Fitting a minibinder to a TetR/AcrR family regulator

How does a small protein cover a greasy patch while also satisfying the charges around its rim? That was the problem posed by this site on a TetR/AcrR family transcriptional regulator from Rhodococcus, where leucines and aromatic rings lay beside arginine, lysine and glutamate.

The target sequence was: MDVLPESGQERHRDGTTSTGLIYQYFVDKQDIFAALLSESQLEMADFVNSLPREQGLSALLESMISEFARHWARVGRLTTTWRDIEGMAGSDRESMRELHASVAIYNSALIRALTESAAAEGSRSIDDPALIHLVLSGLKGLSDTIVINIAKEVTPEYFVSFSARALARSITE

The 63-residue starting binder was: MSFKLDKNGDLSPEDYEIAAEVLEEFIILMAKRKGKKLTKKELDDLVDAFIIALKEELKEQQQ

Predicted structure:
Amino acid sequence: MDVLPESGQERHRDGTTSTGLIYQYFVDKQDIFAALLSESQLEMADFVNSLPREQGLSALLESMISEFARHWARVGRLTTTWRDIEGMAGSDRESMRELHASVAIYNSALIRALTESAAAEGSRSIDDPALIHLVLSGLKGLSDTIVINIAKEVTPEYFVSFSARALARSITE
Amino acid sequence: MSFKLDKNGDLSPEDYEIAAEVLEEFIILMAKRKGKKLTKKELDDLVDAFIIALKEELKEQQQ
Repeated sequence: MDVLPESGQERHRDGTTSTGLIYQYFVDKQDIFAALLSESQLEMADFVNSLPREQGLSALLESMISEFARHWARVGRLTTTWRDIEGMAGSDRESMRELHASVAIYNSALIRALTESAAAEGSRSIDDPALIHLVLSGLKGLSDTIVINIAKEVTPEYFVSFSARALARSITE
Repeated sequence: MSFKLDKNGDLSPEDYEIAAEVLEEFIILMAKRKGKKLTKKELDDLVDAFIIALKEELKEQQQ
């Protein structure tokens, strides 16, 4: 029995047939959203890997801030909802190991992009394990500000450019 | 930025469209990375099933 979308015409012959297609691919709801989160991380890694380095660190960060904001405007509502419920407690399953691996791929791609873009402009990014966490926190906070449109005194484009320049200065030696 | 359910336990039409579009995009990407091709019916059925799972999760949150 196929499950019909929302229309009040949902009919379940039994529990195994109404959602059986999902379970052909996934173990449970946590696996579904771990897979969605994992794919989101891989998509962001692909984006970072596609960016030019020759224009320097500020240009890289400008692109990252803009794309991170666009990404969260589209997907953040979905992934945030699920992650809040599951927390970190169910952590040993394959889907969670895949998610952790995908996060590592994204973090590594971002670190490399920062390093290469700094080098392309003749500077050096700070060599400290805290760097990636500062950048990720900055990207998240800046993205929230953009999506909510809090900084109404300036255009979003100016805010992105200003923030990218400030962040670039803060993370170079 | 969580989704919310209305009094009847439904997503607004706008929220439904956003969730369905994003889910469809990710399901296509996941299938591609696994080397699988999905028929249009399989894709639509997966999106519908994920929307049901999302609504169930939101109902538990909103109690």

All structures and changes in binding came from computation, not experiment. I compared each candidate with the reference, the best design up to that point. Replacements always refer to the binder, and the residues they touched belong to the target.

The first candidate combined F3Y and L23V. F3 had rested on R77 and L78, and L23 on L36 and L78. My guess from the prediction was that binding was essentially unchanged, so the reference stayed. In a shifted pose, tyrosine kept both of the ring's contacts, while the shorter valine let go of L36.

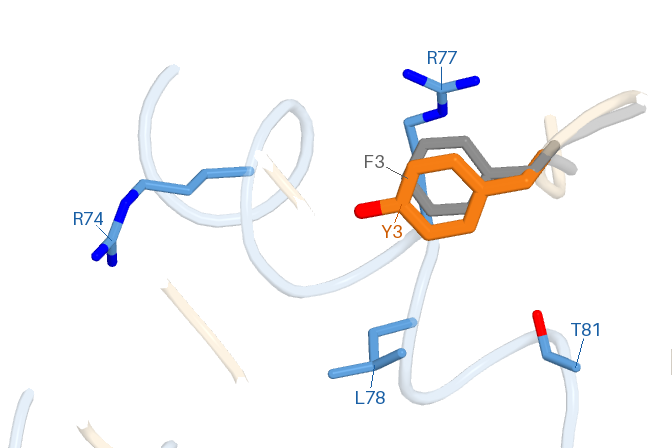
F3Y beside target R74, R77, L78 and T81, with the old side chain gray, the new one orange and the target blue. Each close-up shows one of several predicted models, with close polar atoms joined by dashes; the description keeps to bonds found in a majority of the models.

Next came D15Y and R33Q, at residues that had formed salt bridges with R77 and E39, respectively. Predicted binding was impaired, and the pair was dropped. The complex could not be placed reliably, though removing two complementary charges was a plausible cause.

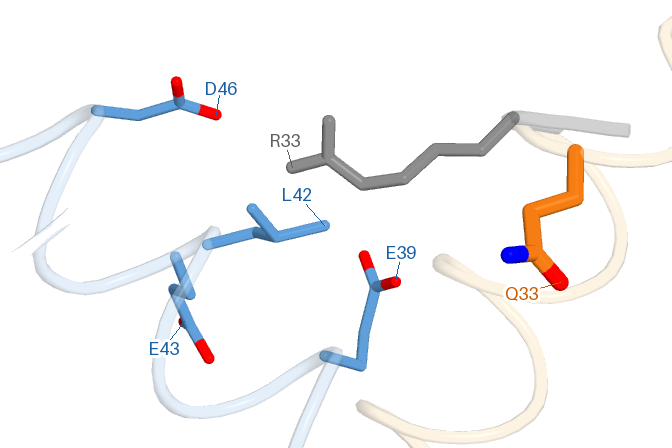
R33Q laid onto the earlier pose, near target E39, L42, E43 and D46.

F3Y returned, this time with A49R, whose alanine had touched I22. This binder was computed to bind more strongly and became the reference. The pose moved, Y3 stayed on R77 and L78, and the binder's A53 reached I32. R49 only grazed the target's F26 and I32, so its contacts offered little explanation.

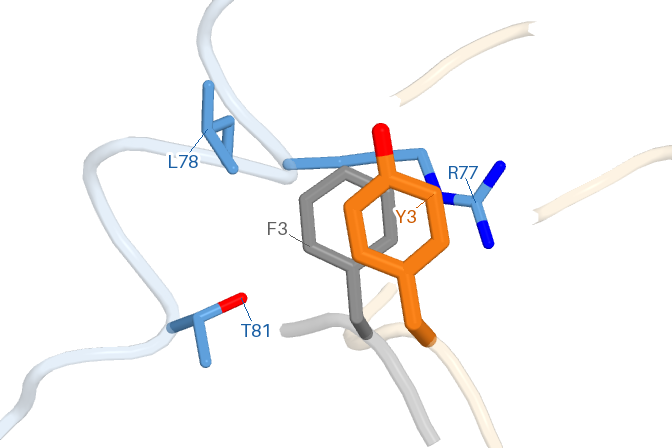
F3Y with target R77, L78 and T81.

D48K and I52F changed two residues that had brushed E10, with D48 also near H12. The target was expected to find this a looser partner, and I kept the reference. Neither new side chain made a lasting contact, but the pose shifted and the binder's R33 lost a salt bridge to D46, suggesting an indirect cost.

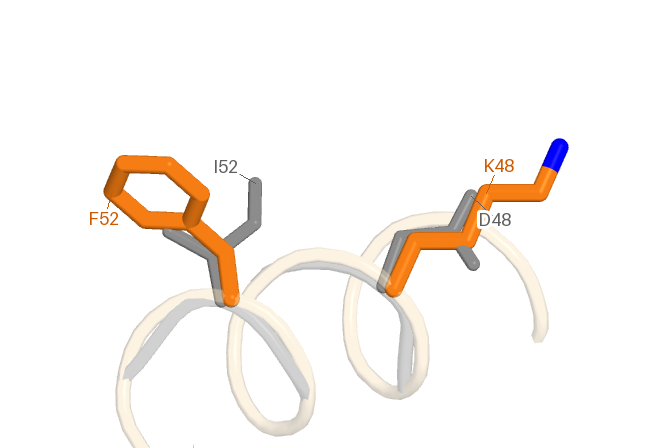
D48K and I52F, with the old binder laid onto the new pose and no target residue close enough to draw.

D10 had no regular partner and E56 only skimmed K29 when D10H and E56M were tried. They yielded a binder predicted to grip far less firmly, which was discarded. No trustworthy pose emerged, and the sparse original contacts did not explain the loss.

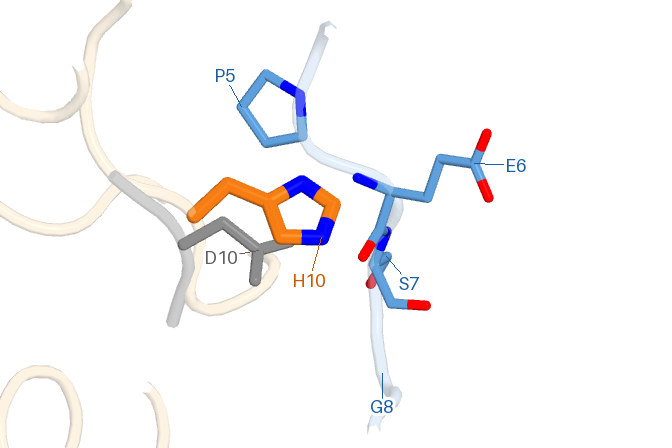
D10H laid onto the earlier pose, near target P5, E6, S7 and G8.

Then came I18E and E57Q. I18 had hardly reached R77, while E57 had paired with K29 and leaned on T81. With these replacements the modelled interaction was reinforced, and both were carried forward. In an adjusted pose, E18 formed a salt bridge with R77, and Q57 hydrogen-bonded to K29 while touching T81 and I85. An acid probably suited the arginine better than a hydrocarbon had, though the pair shared the credit.

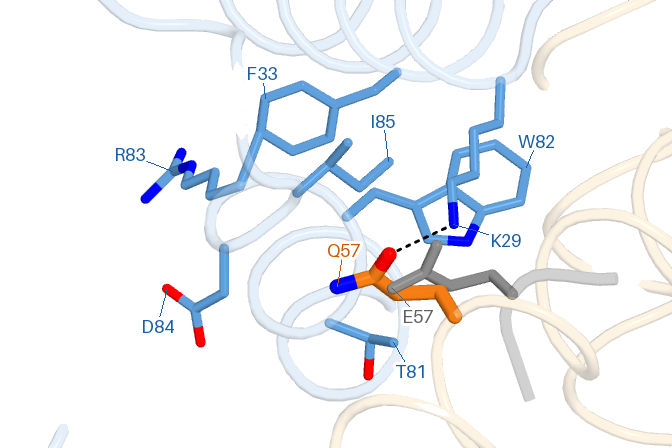
E57Q among target K29, F33, T81, W82 and I85.

L46K altered a leucine lying against the target's Y23 and F26, and I51W an isoleucine with no stable contact. The prediction was that binding weakened greatly, so neither was kept. Lysine merely brushed Y25, and tryptophan found no partner. Trading packing against aromatic rings for a charge was the likelier problem.

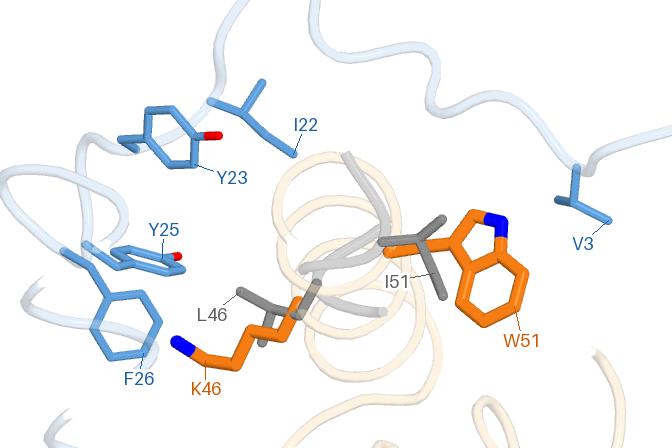
L46K and I51W, with target I22, Y23, Y25 and F26.

I52V and E56A trimmed one residue without a steady partner and another at the fringe of K29. Computed binding was impaired, and the reference stood. Their own contacts hardly changed, leaving the cause unclear, although the binder's F26 slipped off S40.

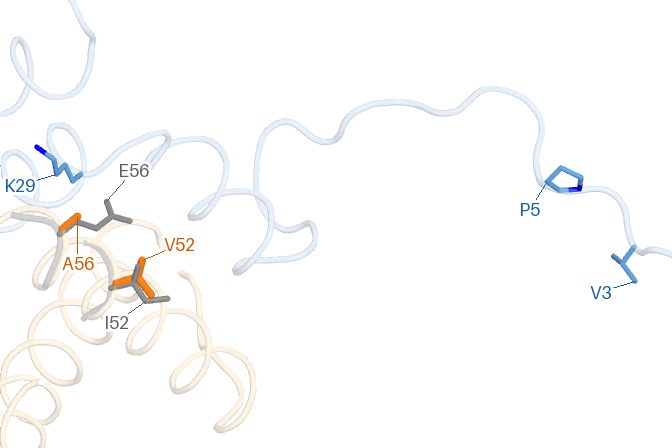
E56A and I52V near target V3, P5 and K29.

The next candidate carried S2E and F26M. S2 had lightly touched R77 and T81, and the binder's F26 had covered L36, E39, S40, E43 and V75. It was predicted to bind more strongly and took over as the reference. E2 made a backbone hydrogen bond with R77 and touched T80, while M26 held L36, E39 and S40 and reached W82. Flexible methionine may have fitted this mixed surface better than a rigid ring, or the extra bond may have mattered.

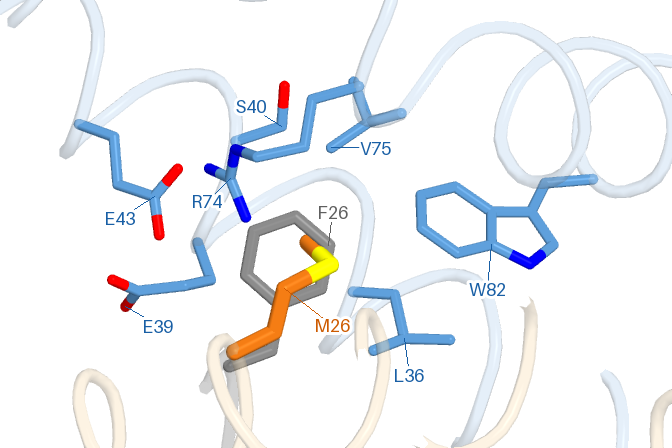
F26M against target L36, E39, S40, E43, V75 and W82.

Y3F and K36V changed the ring on R77 and L78 and a loop lysine on S18. The target was expected to find this an about equal partner, so the reference remained. Phenylalanine kept the same contacts, suggesting that the hydroxyl mattered little. Valine added L21 and I22 without evident benefit.

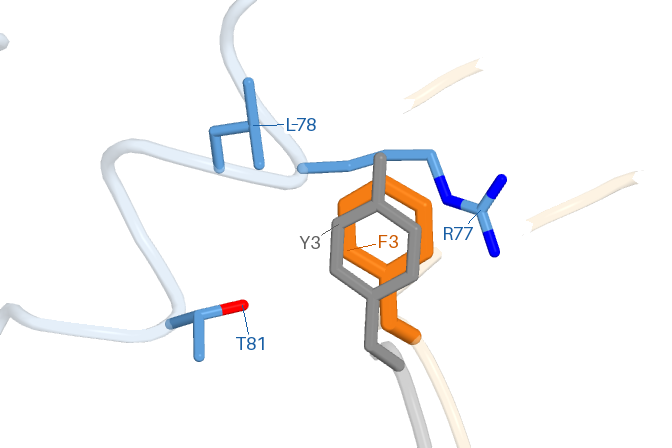
Y3F beside target R77, L78 and T81.

Q57T and Q61Y replaced glutamines hydrogen-bonded to K29 and D84, respectively, with Q57 also touching F33, T81 and I85. The resulting binder gripped less firmly in the prediction and was set aside. Threonine retained only T81, and tyrosine lay against R83. Losing both hydrogen bonds probably contributed.

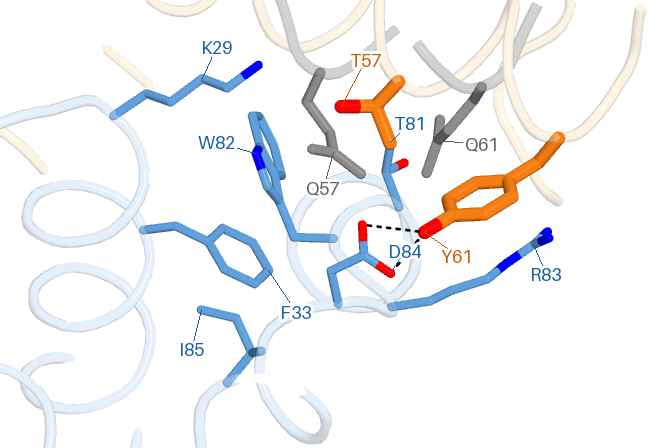
Q57T and Q61Y near target K29, F33, T81, R83, D84 and I85.

Y3Q and R49I followed. Y3 had covered R77 and L78, while R49 by now lay on Y23 and hydrogen-bonded to the backbone of the target's F26. The modelled interaction was severely undermined, and I retained neither. The pose shifted, isoleucine touched only I22, and both Q3 and the binder's V22 were off L78. Uncovering that leucine and losing the arginine's bond could each have hurt.

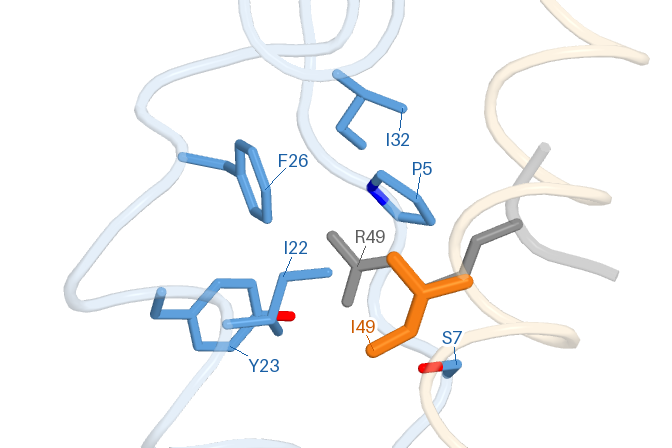
R49I near target I22, Y23, F26 and I32.

L29G and M30I changed neighbors in the first helix, which had touched E43 and the A35–E39 stretch, respectively. My reading of the prediction was that binding strengthened, making this the reference. I30 kept A35 and E39 and added the target's F26, while glycine scarcely met E39. Better nonpolar packing, or taking leucine away from an acid, may have outweighed glycine's usual cost to a helix.

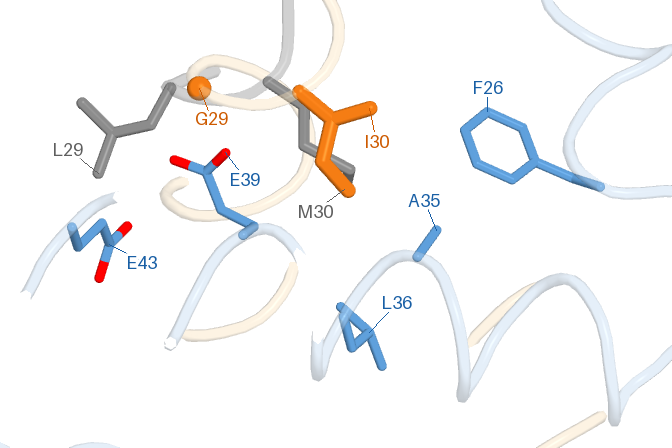
M30I and L29G with target F26, A35, L36, E39 and E43.

K36I and D45A replaced a lysine now resting on I22 and an aspartate just reaching Y23. Predicted binding was preserved, and the reference was unchanged. I36 settled on Y25 and alanine made no steady contact, so small gains and losses may have cancelled.

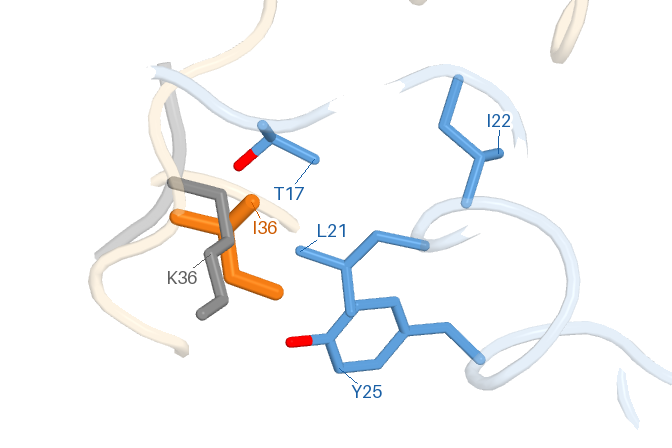
K36I near target T17, L21, I22 and Y25.

E2I and Q57Y came next, where E2's backbone had bonded to R77 and Q57 had bonded to K29 and touched T81. This candidate was computed to bind far more weakly and was dropped. Both bonds vanished, although tyrosine packed against F33, T81 and W82 and bonded to the T81 backbone. The added bulk apparently could not repay the lost polar pairings.

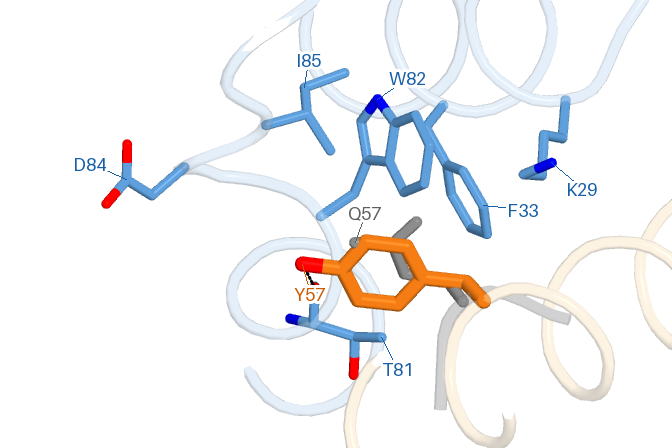
Q57Y among target K29, F33, T81 and W82.

L46Y and Q61N altered the leucine on the target's Y23 and F26 and a glutamine now bonded to the T81 backbone. The target was expected to hold this partner about as tightly, so I stayed with the reference. Y46 packed on I22 and F26 and bonded to the Y23 backbone, and N61 kept the T81 bond. Hydrogen bonds lost elsewhere, to R77 and K29, may have offset any gain.

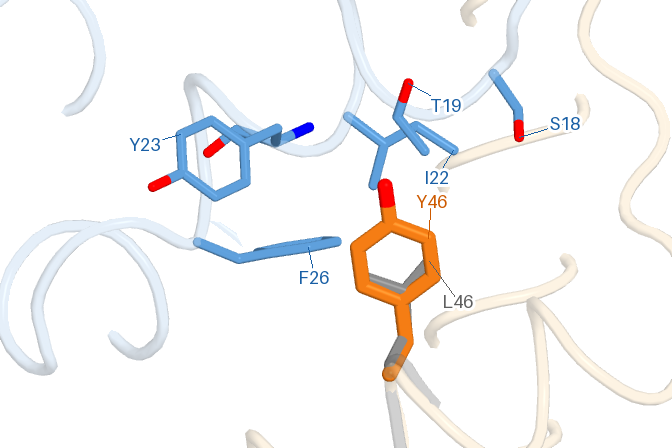
L46Y beside target I22, Y23 and F26.

K36I and Q61N were then combined, replacing the lysine on I22 and the glutamine bonded to T81. They yielded a binder predicted to grip more firmly, and both were kept. I36 spanned I22 and Y25, N61 kept its bond and touched R83, and the binder's D45 hydrogen-bonded to Y23. Each replacement had earlier appeared in a neutral pair, so either they helped jointly or their former companions had masked a benefit.

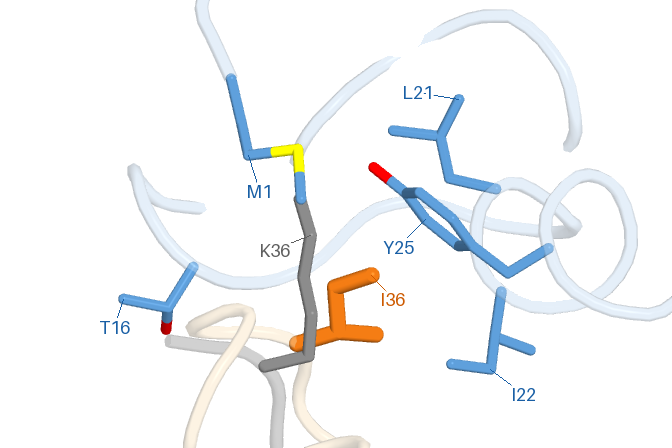
K36I near target T16, L21, I22 and Y25.

That candidate was the best overall, with a confidently modelled interface and predicted binding far better than at the start.

Its sequence was: MEYKLDKNGDLSPEDYEEAAEVLEEMIIGIAKRKGIKLTKKELDDLVDRFIIALKEQLKENQQ

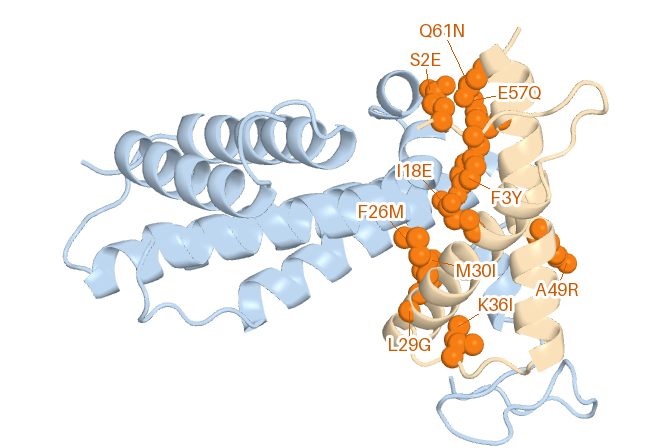
The final complex, with the target pale blue, the binder pale orange and side chains differing from the start as orange spheres.

What, then, did this target want? The predictions favored a nonpolar center, with an aromatic ring at binder position 3 over R77 and L78, methionine at 26 on L36, isoleucine at 30 on the target's F26, and leucine or tyrosine at 46. The binder's V22, L23, F50 and L54 completed that surface, and isoleucine at 36 covered I22 and Y25.

Around the rim, they favored acids at binder positions 15 and 18 facing R77, glutamate at 2 near R83, arginine at 33 facing E39 and D46, and arginine at 49 along Y23. Glutamine suited 57 beside K29, and an amide suited 61 beside T81. Since replacements came in pairs, these individual preferences remained inferences. The predictions argued against lysine at 46, losing the ring at 3, threonine or tyrosine at 57, and stripping the charges from 15 and 33. They also warned against treating positions with little contact, such as 10, 52 and 56, as free to change.